The target is a rhodanese-like protein from Aerococcaceae.

Target sequence: MKEISSDAFYQKIKNGEEPNVLDVRDQAAYQAGHVPGAKHFPLSQIQENMDKLDKDKHYYAICNSGRTSKQASQILSQHGFDVTNVEKGTLGYPGSLEKS

Starting nanobody, numbered sequentially along its chain: EVKLVESGGGLVQPGGSLRLSCAASGSSSRLWYMGWYRQTPGKQRDLVADIDEDGDADYGDSVKGRFTISRDNTKNTVYLQMNSLKPEDTAVYYCYGESRSGGGYWGQGTQVTVSS

Backbone model:
Amino acid sequence: MKEISSDAFYQKIKNGEEPNVLDVRDQAAYQAGHVPGAKHFPLSQIQENMDKLDKDKHYYAICNSGRTSKQASQILSQHGFDVTNVEKGTLGYPGSLEKS
Amino acid sequence: EVKLVESGGGLVQPGGSLRLSCAASGSSSRLWYMGWYRQTPGKQRDLVADIDEDGDADYGDSVKGRFTISRDNTKNTVYLQMNSLKPEDTAVYYCYGESRSGGGYWGQGTQVTVSS
């Protein structure tokens, strides 16, 4: 299973990349602040919603600490998706957050 | 609603020790990850330590070897034993927990001051 640090992940965003980001937190956490462009994809609904993902895309999974998104990454990878976990999550992310 | 309550902070001399506790309460209070972050004014909260239900712990680089996190699942309580304290450990220490639904919960924080 692939992982990336929050700092390295931020450098991708800062440099103008538009990675496919799945925020696996609950709705309240997502609405209060998330990585720019992140799609809300809560862990509790992964089984119901994974058919909405594209197996040809590379995704980054993020949560608060990196631990919940690690589990989400393992589930999605077991189902054939290409997913990288963001270690340390949004709590380690040094950039500005977007609100919904 | 999950509520996290910290205790054990205070003033200590360099080289001293403190033990922080954090108890989780409330309906649906089973938290599969619990831990500690610390914050100094004007800075982001930094990971100190966290631990899962099975006792698998992670530590921030600056505290590794000096701090030990442990957990009592029957009490929904996490502990942080802080040894060999240094002035740079001075911060507000926040208890943090994650539920299996992906929700994150924070305590109110407890001040730790390391000063002679």

All structures and effects here come from a predictive model rather than measurement, and real binding may differ.

The first step changes Glu98 to Arg and Ser99 to Pro in the binder's CDR3, for a large predicted loss. Glu98 was hydrogen bonding to the target's Ser65 and Thr68, while Ser99 only grazed Thr68. The variant has no reliable pose. Reversing the charge or stiffening the backbone could each be responsible.

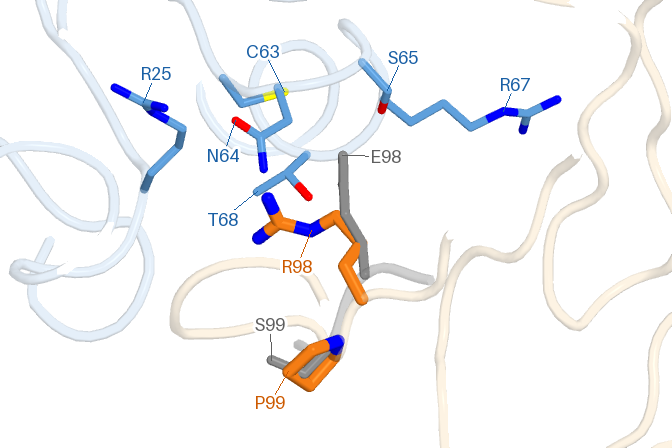
Glu98 to Arg and Ser99 to Pro overlaid on the earlier pose near target Ser65 and Thr68, with old side chains gray, new ones orange and target residues blue. Throughout, dashed lines are the polar contacts of just the one model drawn; only those that persist from model to model count as bonds in the text.

Changing Tyr33 to Arg in CDR1 and Gly102 to Met in CDR3 is predicted to destabilize the complex greatly. Tyr33 lay against the target's Arg67, so the edit may push two positive charges together, while Met adds bulk near target Asp26. The model cannot place this variant with confidence.

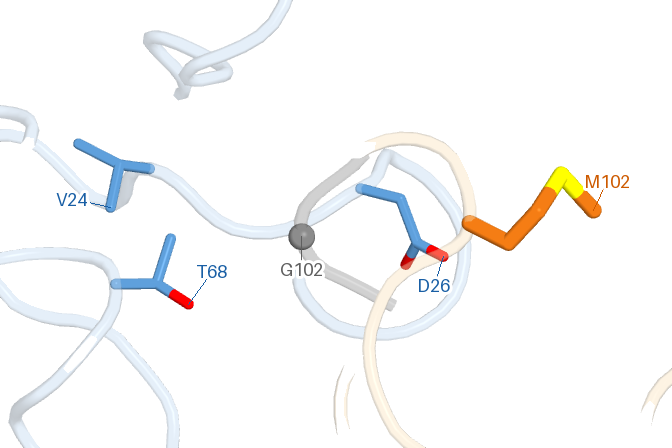
Gly102 to Met overlaid on the earlier pose, beside target Val24, Asp26 and Thr68.

With Arg100 to Gly and Gly103 to Ser, both in CDR3, the modelled interaction gets stronger. Position 100 makes only glancing contact before and after, but Ser103 adds a hydroxyl that hydrogen bonds to the target's Asp26. That bond may help, as may shedding a long, little-used side chain. Although the binder's Asp52 loses its salt bridge to target Arg67, this becomes the working design.

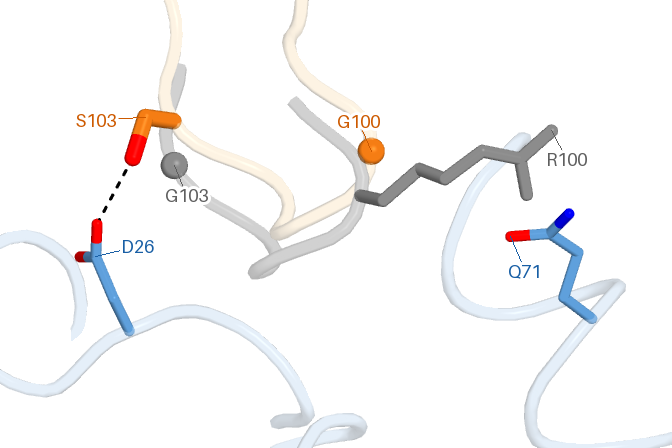
Arg100 to Gly and Gly103 to Ser, with target Asp26 and Gln71.

Asp50 to Ser in CDR2, together with Gly104 to Pro in CDR3, gives a predicted loss. Asp50 formed a salt bridge with the target's Arg67, which neutral Ser cannot replace, and position 104 still just brushes target Asn64. The binder's Asp56 also lets go of Arg67, and a new bridge from its Glu53 apparently does not compensate.

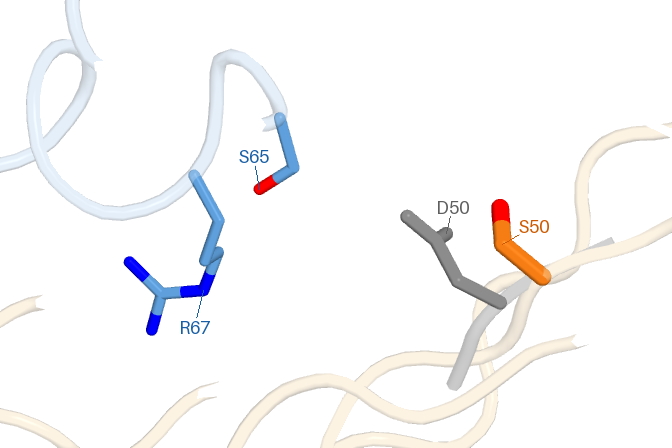
Asp50 to Ser, with target Ser65 and Arg67.

Next come Tyr33 to Phe and, in CDR3, Ser101 to Ala, and the modelled interaction weakens. Phe still rests on the target's Arg67 but lacks the hydroxyl that Tyr33 offers to target Gln71 in the working design. That is a plausible cause, though the lightly contacting Ser101 loses a hydroxyl too.

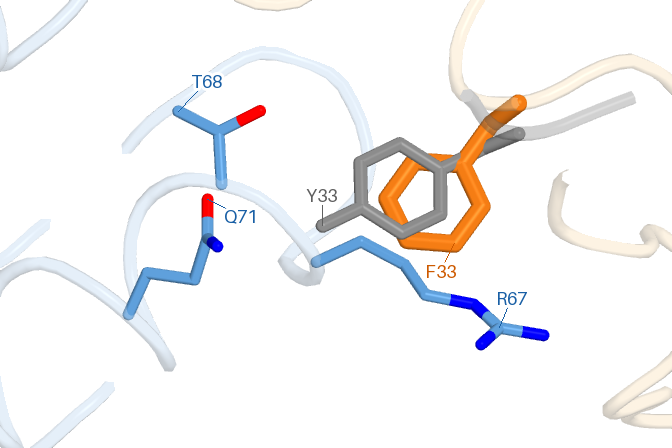
Tyr33 to Phe, with target Arg67, Thr68 and Gln71.

Two CDR2 edits, Ile51 to Val and Asp54 to Ser, are predicted to stabilize the complex. Position 51 remains at the fringe of the target's Arg67, position 54 has no consistent contact, and the binder's Gly102 loses a backbone hydrogen bond to target Asn64. The contacts do not explain the gain. Both edits join the working design.

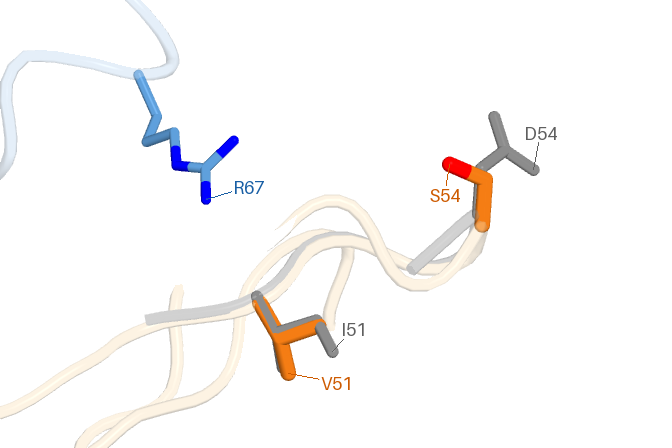
Ile51 to Val and Asp54 to Ser, with target Arg67.

Changing Tyr59 to Asn in CDR2 brings a predicted loss. Neither residue holds a contact with the target, and the binder's Gly102 even regains its bond to target Asn64. The cost may lie within the nanobody itself.

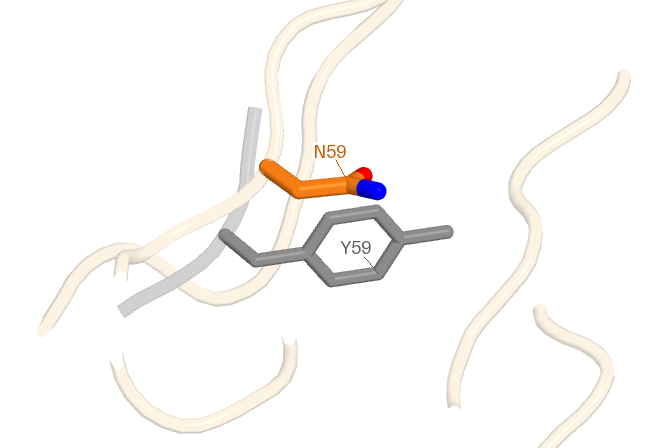
Tyr59 to Asn, with no target residue near enough to draw.

When Glu98 goes to Ile and Ser101 to Asn, the modelled interaction gets much weaker. Ile cannot hydrogen bond to the target's Ser65 and Thr68, and no dependable pose emerges. Both variants that replace Glu98 behave this way, suggesting that its carboxylate matters, though each carries a second edit.

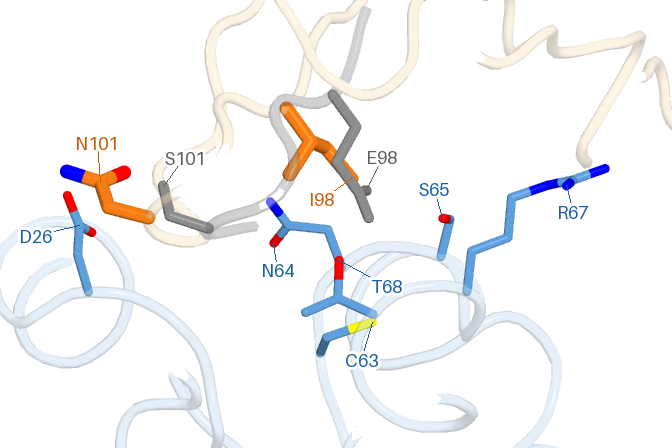
Glu98 to Ile and Ser101 to Asn, with target Asp26, Ser65 and Thr68.

Tyr33 to Asp, paired with Asp56 to Glu in CDR2, is predicted to destabilize the complex sharply. Asp33 gains a salt bridge to the target's Arg67 and a hydrogen bond to its Ser65, but gives up the bond to Gln71. Glu56 keeps the charge yet loses both the salt bridge and the backbone hydrogen bond that Asp56 made to Arg67, perhaps because it is one carbon longer.

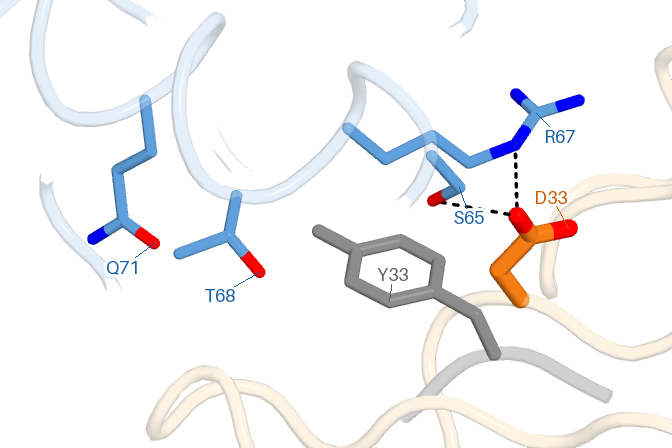
Tyr33 to Asp, with target Ser65, Arg67, Thr68 and Gln71.

Combining Tyr33 to Asp with Gly100 to Val yields a large predicted loss. Asp33 makes the same new contacts, and Val100 merely skims the target's Leu43. In the binder's framework, Gln44 loses its hydrogen bonds to the backbone of target Leu91 and Tyr93. Extra charge pairing at Arg67 seems a poor trade for the aromatic ring, although Val may share the blame.

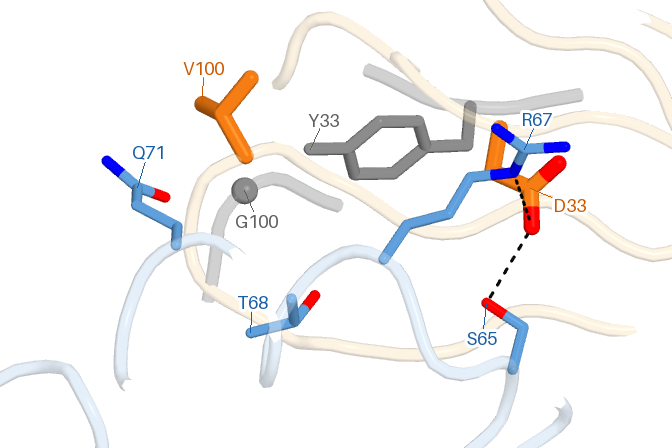
Tyr33 to Asp and Gly100 to Val, with target Ser65, Arg67, Thr68 and Gln71.

Asp56 to Tyr and Ser99 to His leave the modelled interaction far weaker. The uncharged Tyr hardly reaches the target's Arg67, where Asp made both a salt bridge and a backbone hydrogen bond. His99 also drops the faint contact with target Thr68.

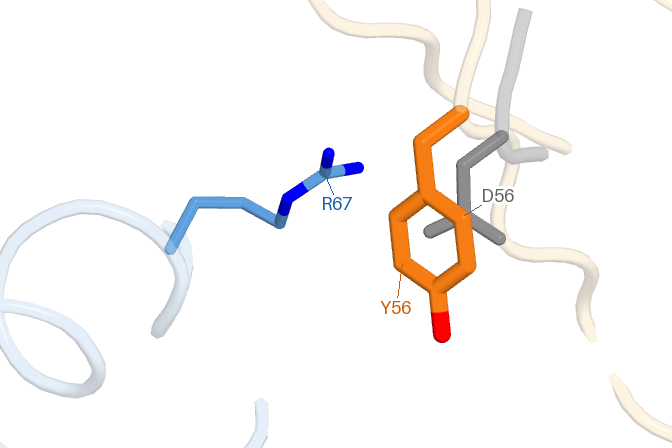
Asp56 to Tyr, with target Arg67.

In CDR3, Tyr96 to Ile with Gly100 to Leu produces a large predicted loss. Tyr96 did two jobs, packing against the target's Leu91 and hydrogen bonding to its Asn64. Ile has neither ring nor hydroxyl, and Leu100 adds bulk to the loop. With no trustworthy pose, their effects cannot be separated.

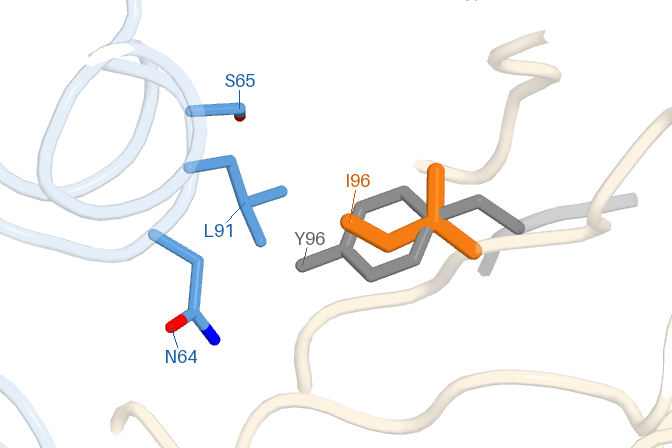
Tyr96 to Ile, with target Asn64, Ser65 and Leu91.

On its own, Asp56 to Ala is predicted to destabilize the complex. Both links to the target's Arg67 disappear, and a new salt bridge between binder Asp58 and target Lys88 does not make up for them. This single edit is the most direct evidence for keeping Asp56.

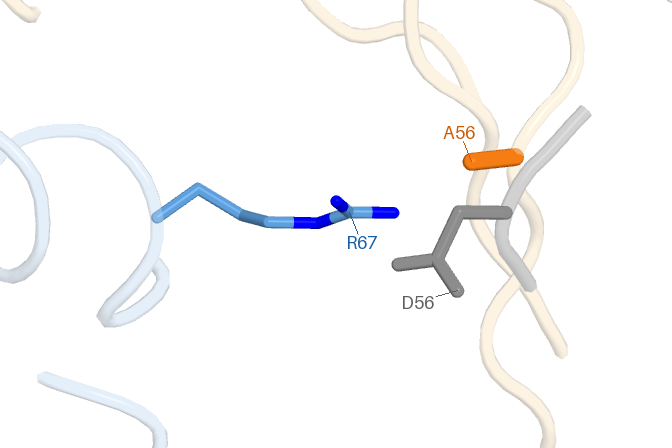
Asp56 to Ala, with target Arg67.

Changing Asp58 to Arg in CDR2 makes the modelled interaction much stronger. Asp58 scarcely met the target's Arg67. The longer Arg packs against it and hydrogen bonds to the backbone of target Ser65 and Glu87, while the binder's Asp50 now packs on Arg67 as well. These contacts appear to outweigh the closeness of two positive charges, which the binder's nearby aspartates may soften. Arg58 enters the working design.

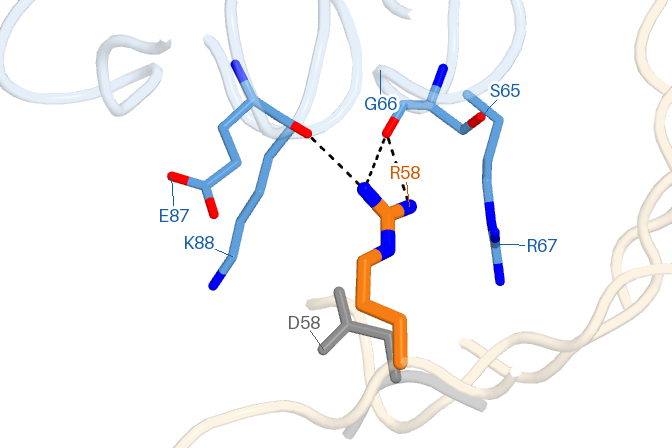
Asp58 to Arg, with target Ser65, Arg67, Glu87 and Lys88.

Gly104 to Val carries a large predicted loss. Val presses against the target's Asn64, which Gly only brushed, and the binder's Tyr96 loses its hydrogen bond to that residue. The position may need glycine's small size or flexibility, which would also fit the earlier Pro variant.

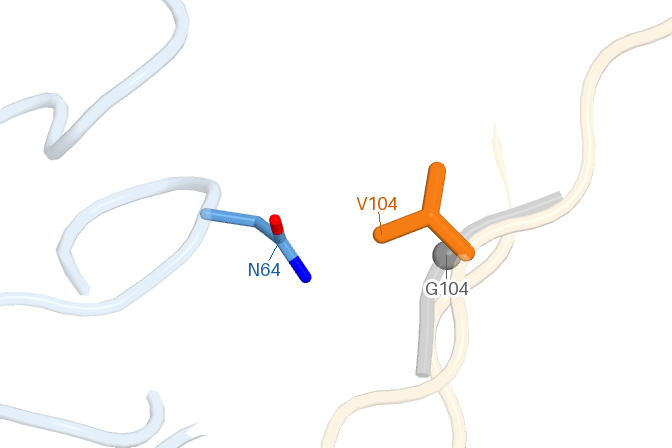
Gly104 to Val, with target Asn64.

Together, Tyr33 to Asn and Asp50 to Glu are predicted to destabilize the complex severely. Asn33 hydrogen bonds to the target's Ser65 and Arg67, and Glu50 keeps the salt bridge to Arg67. However, binder Gln44 loses its bond to target Leu91, and binder Arg58 its bond to target Glu87. The new side chains may be satisfied at the expense of the wider fit.

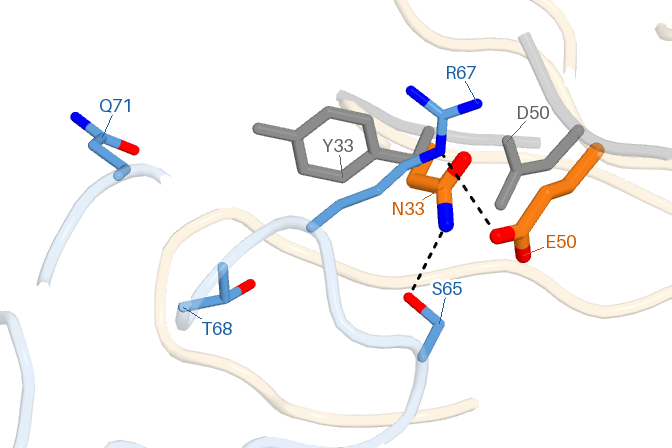
Tyr33 to Asn and Asp50 to Glu, with target Ser65, Arg67, Thr68 and Gln71.

The modelled interaction gets much weaker with Tyr33 to Ser and Arg58 to Met. Ser33 still touches the target's Arg67, but with a far smaller side chain. Met58 is long like Arg yet cannot donate hydrogen bonds to the backbone of target Ser65 and Glu87, and it largely falls away from Arg67.

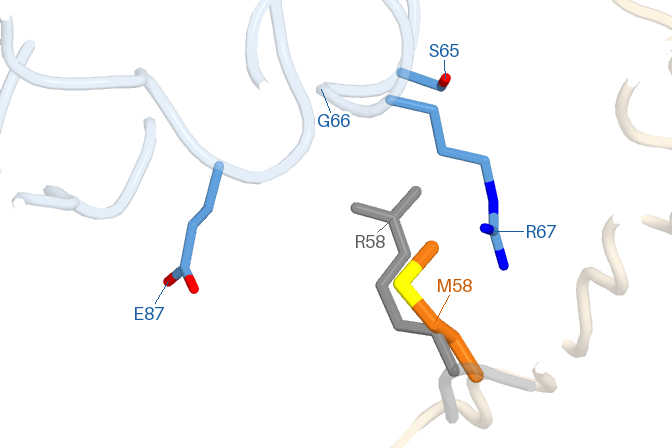
Arg58 to Met, with target Ser65, Gly66, Arg67 and Glu87.

Asp50 to Tyr with Val51 to Gly results in a large predicted loss. The salt bridge to the target's Arg67 is gone and the nanobody adopts a different pose, with Tyr50 only grazing target Asn64 and Leu91. Lost charge, added bulk or a looser CDR2 could each contribute.

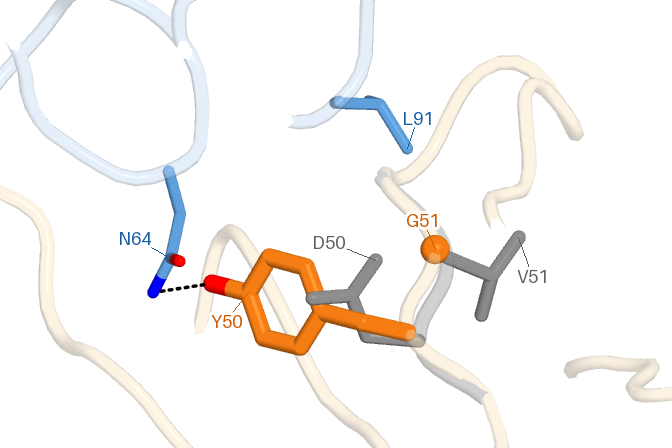
Asp50 to Tyr and Val51 to Gly, with the old binder overlaid on the new pose near target Asn64 and Leu91.

The best design overall carries Ile51 to Val, Asp54 to Ser, Asp58 to Arg, Arg100 to Gly and Gly103 to Ser. It shows a large predicted gain over the start, with a confidently modelled interface.

Final sequence: EVKLVESGGGLVQPGGSLRLSCAASGSSSRLWYMGWYRQTPGKQRDLVADVDESGDARYGDSVKGRFTISRDNTKNTVYLQMNSLKPEDTAVYYCYGESGSGSGYWGQGTQVTVSS

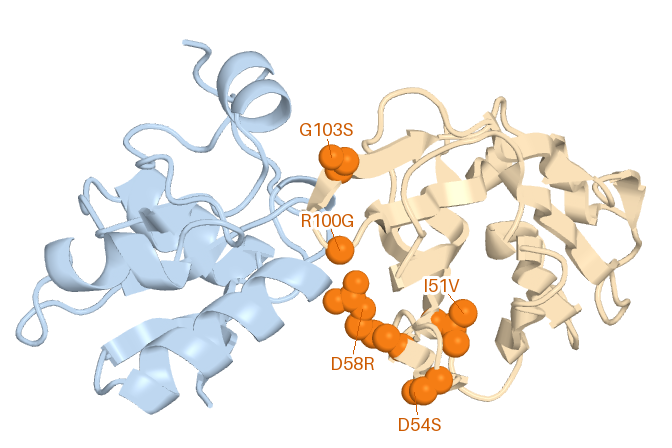
The final complex, with the target pale blue, the binder pale orange and the changed side chains as orange spheres.

The predictions favor a binder that surrounds the target's helical Arg67 with short acidic side chains at 50 and 56, a tyrosine at 33, and an arginine at 58 that also reaches the backbone of target Ser65 and Glu87. In CDR3, they favor Glu98 for bonding to target Ser65 and Thr68, Tyr96 for Asn64, and probably Ser103 for Asp26. The binder's Tyr37, Tyr96 and Trp106 supply aromatic packing around target Leu91, with its Gln44 holding the neighboring backbone and its Trp32 resting on target Gln71.

The model argues against adding bulk at binder position 104, or losing Asp56 or Tyr59. On the less certain evidence of paired edits, it also disfavors replacing Tyr33, Asp50, Tyr96 or Glu98, even when the substitute keeps the charge or makes new polar contacts.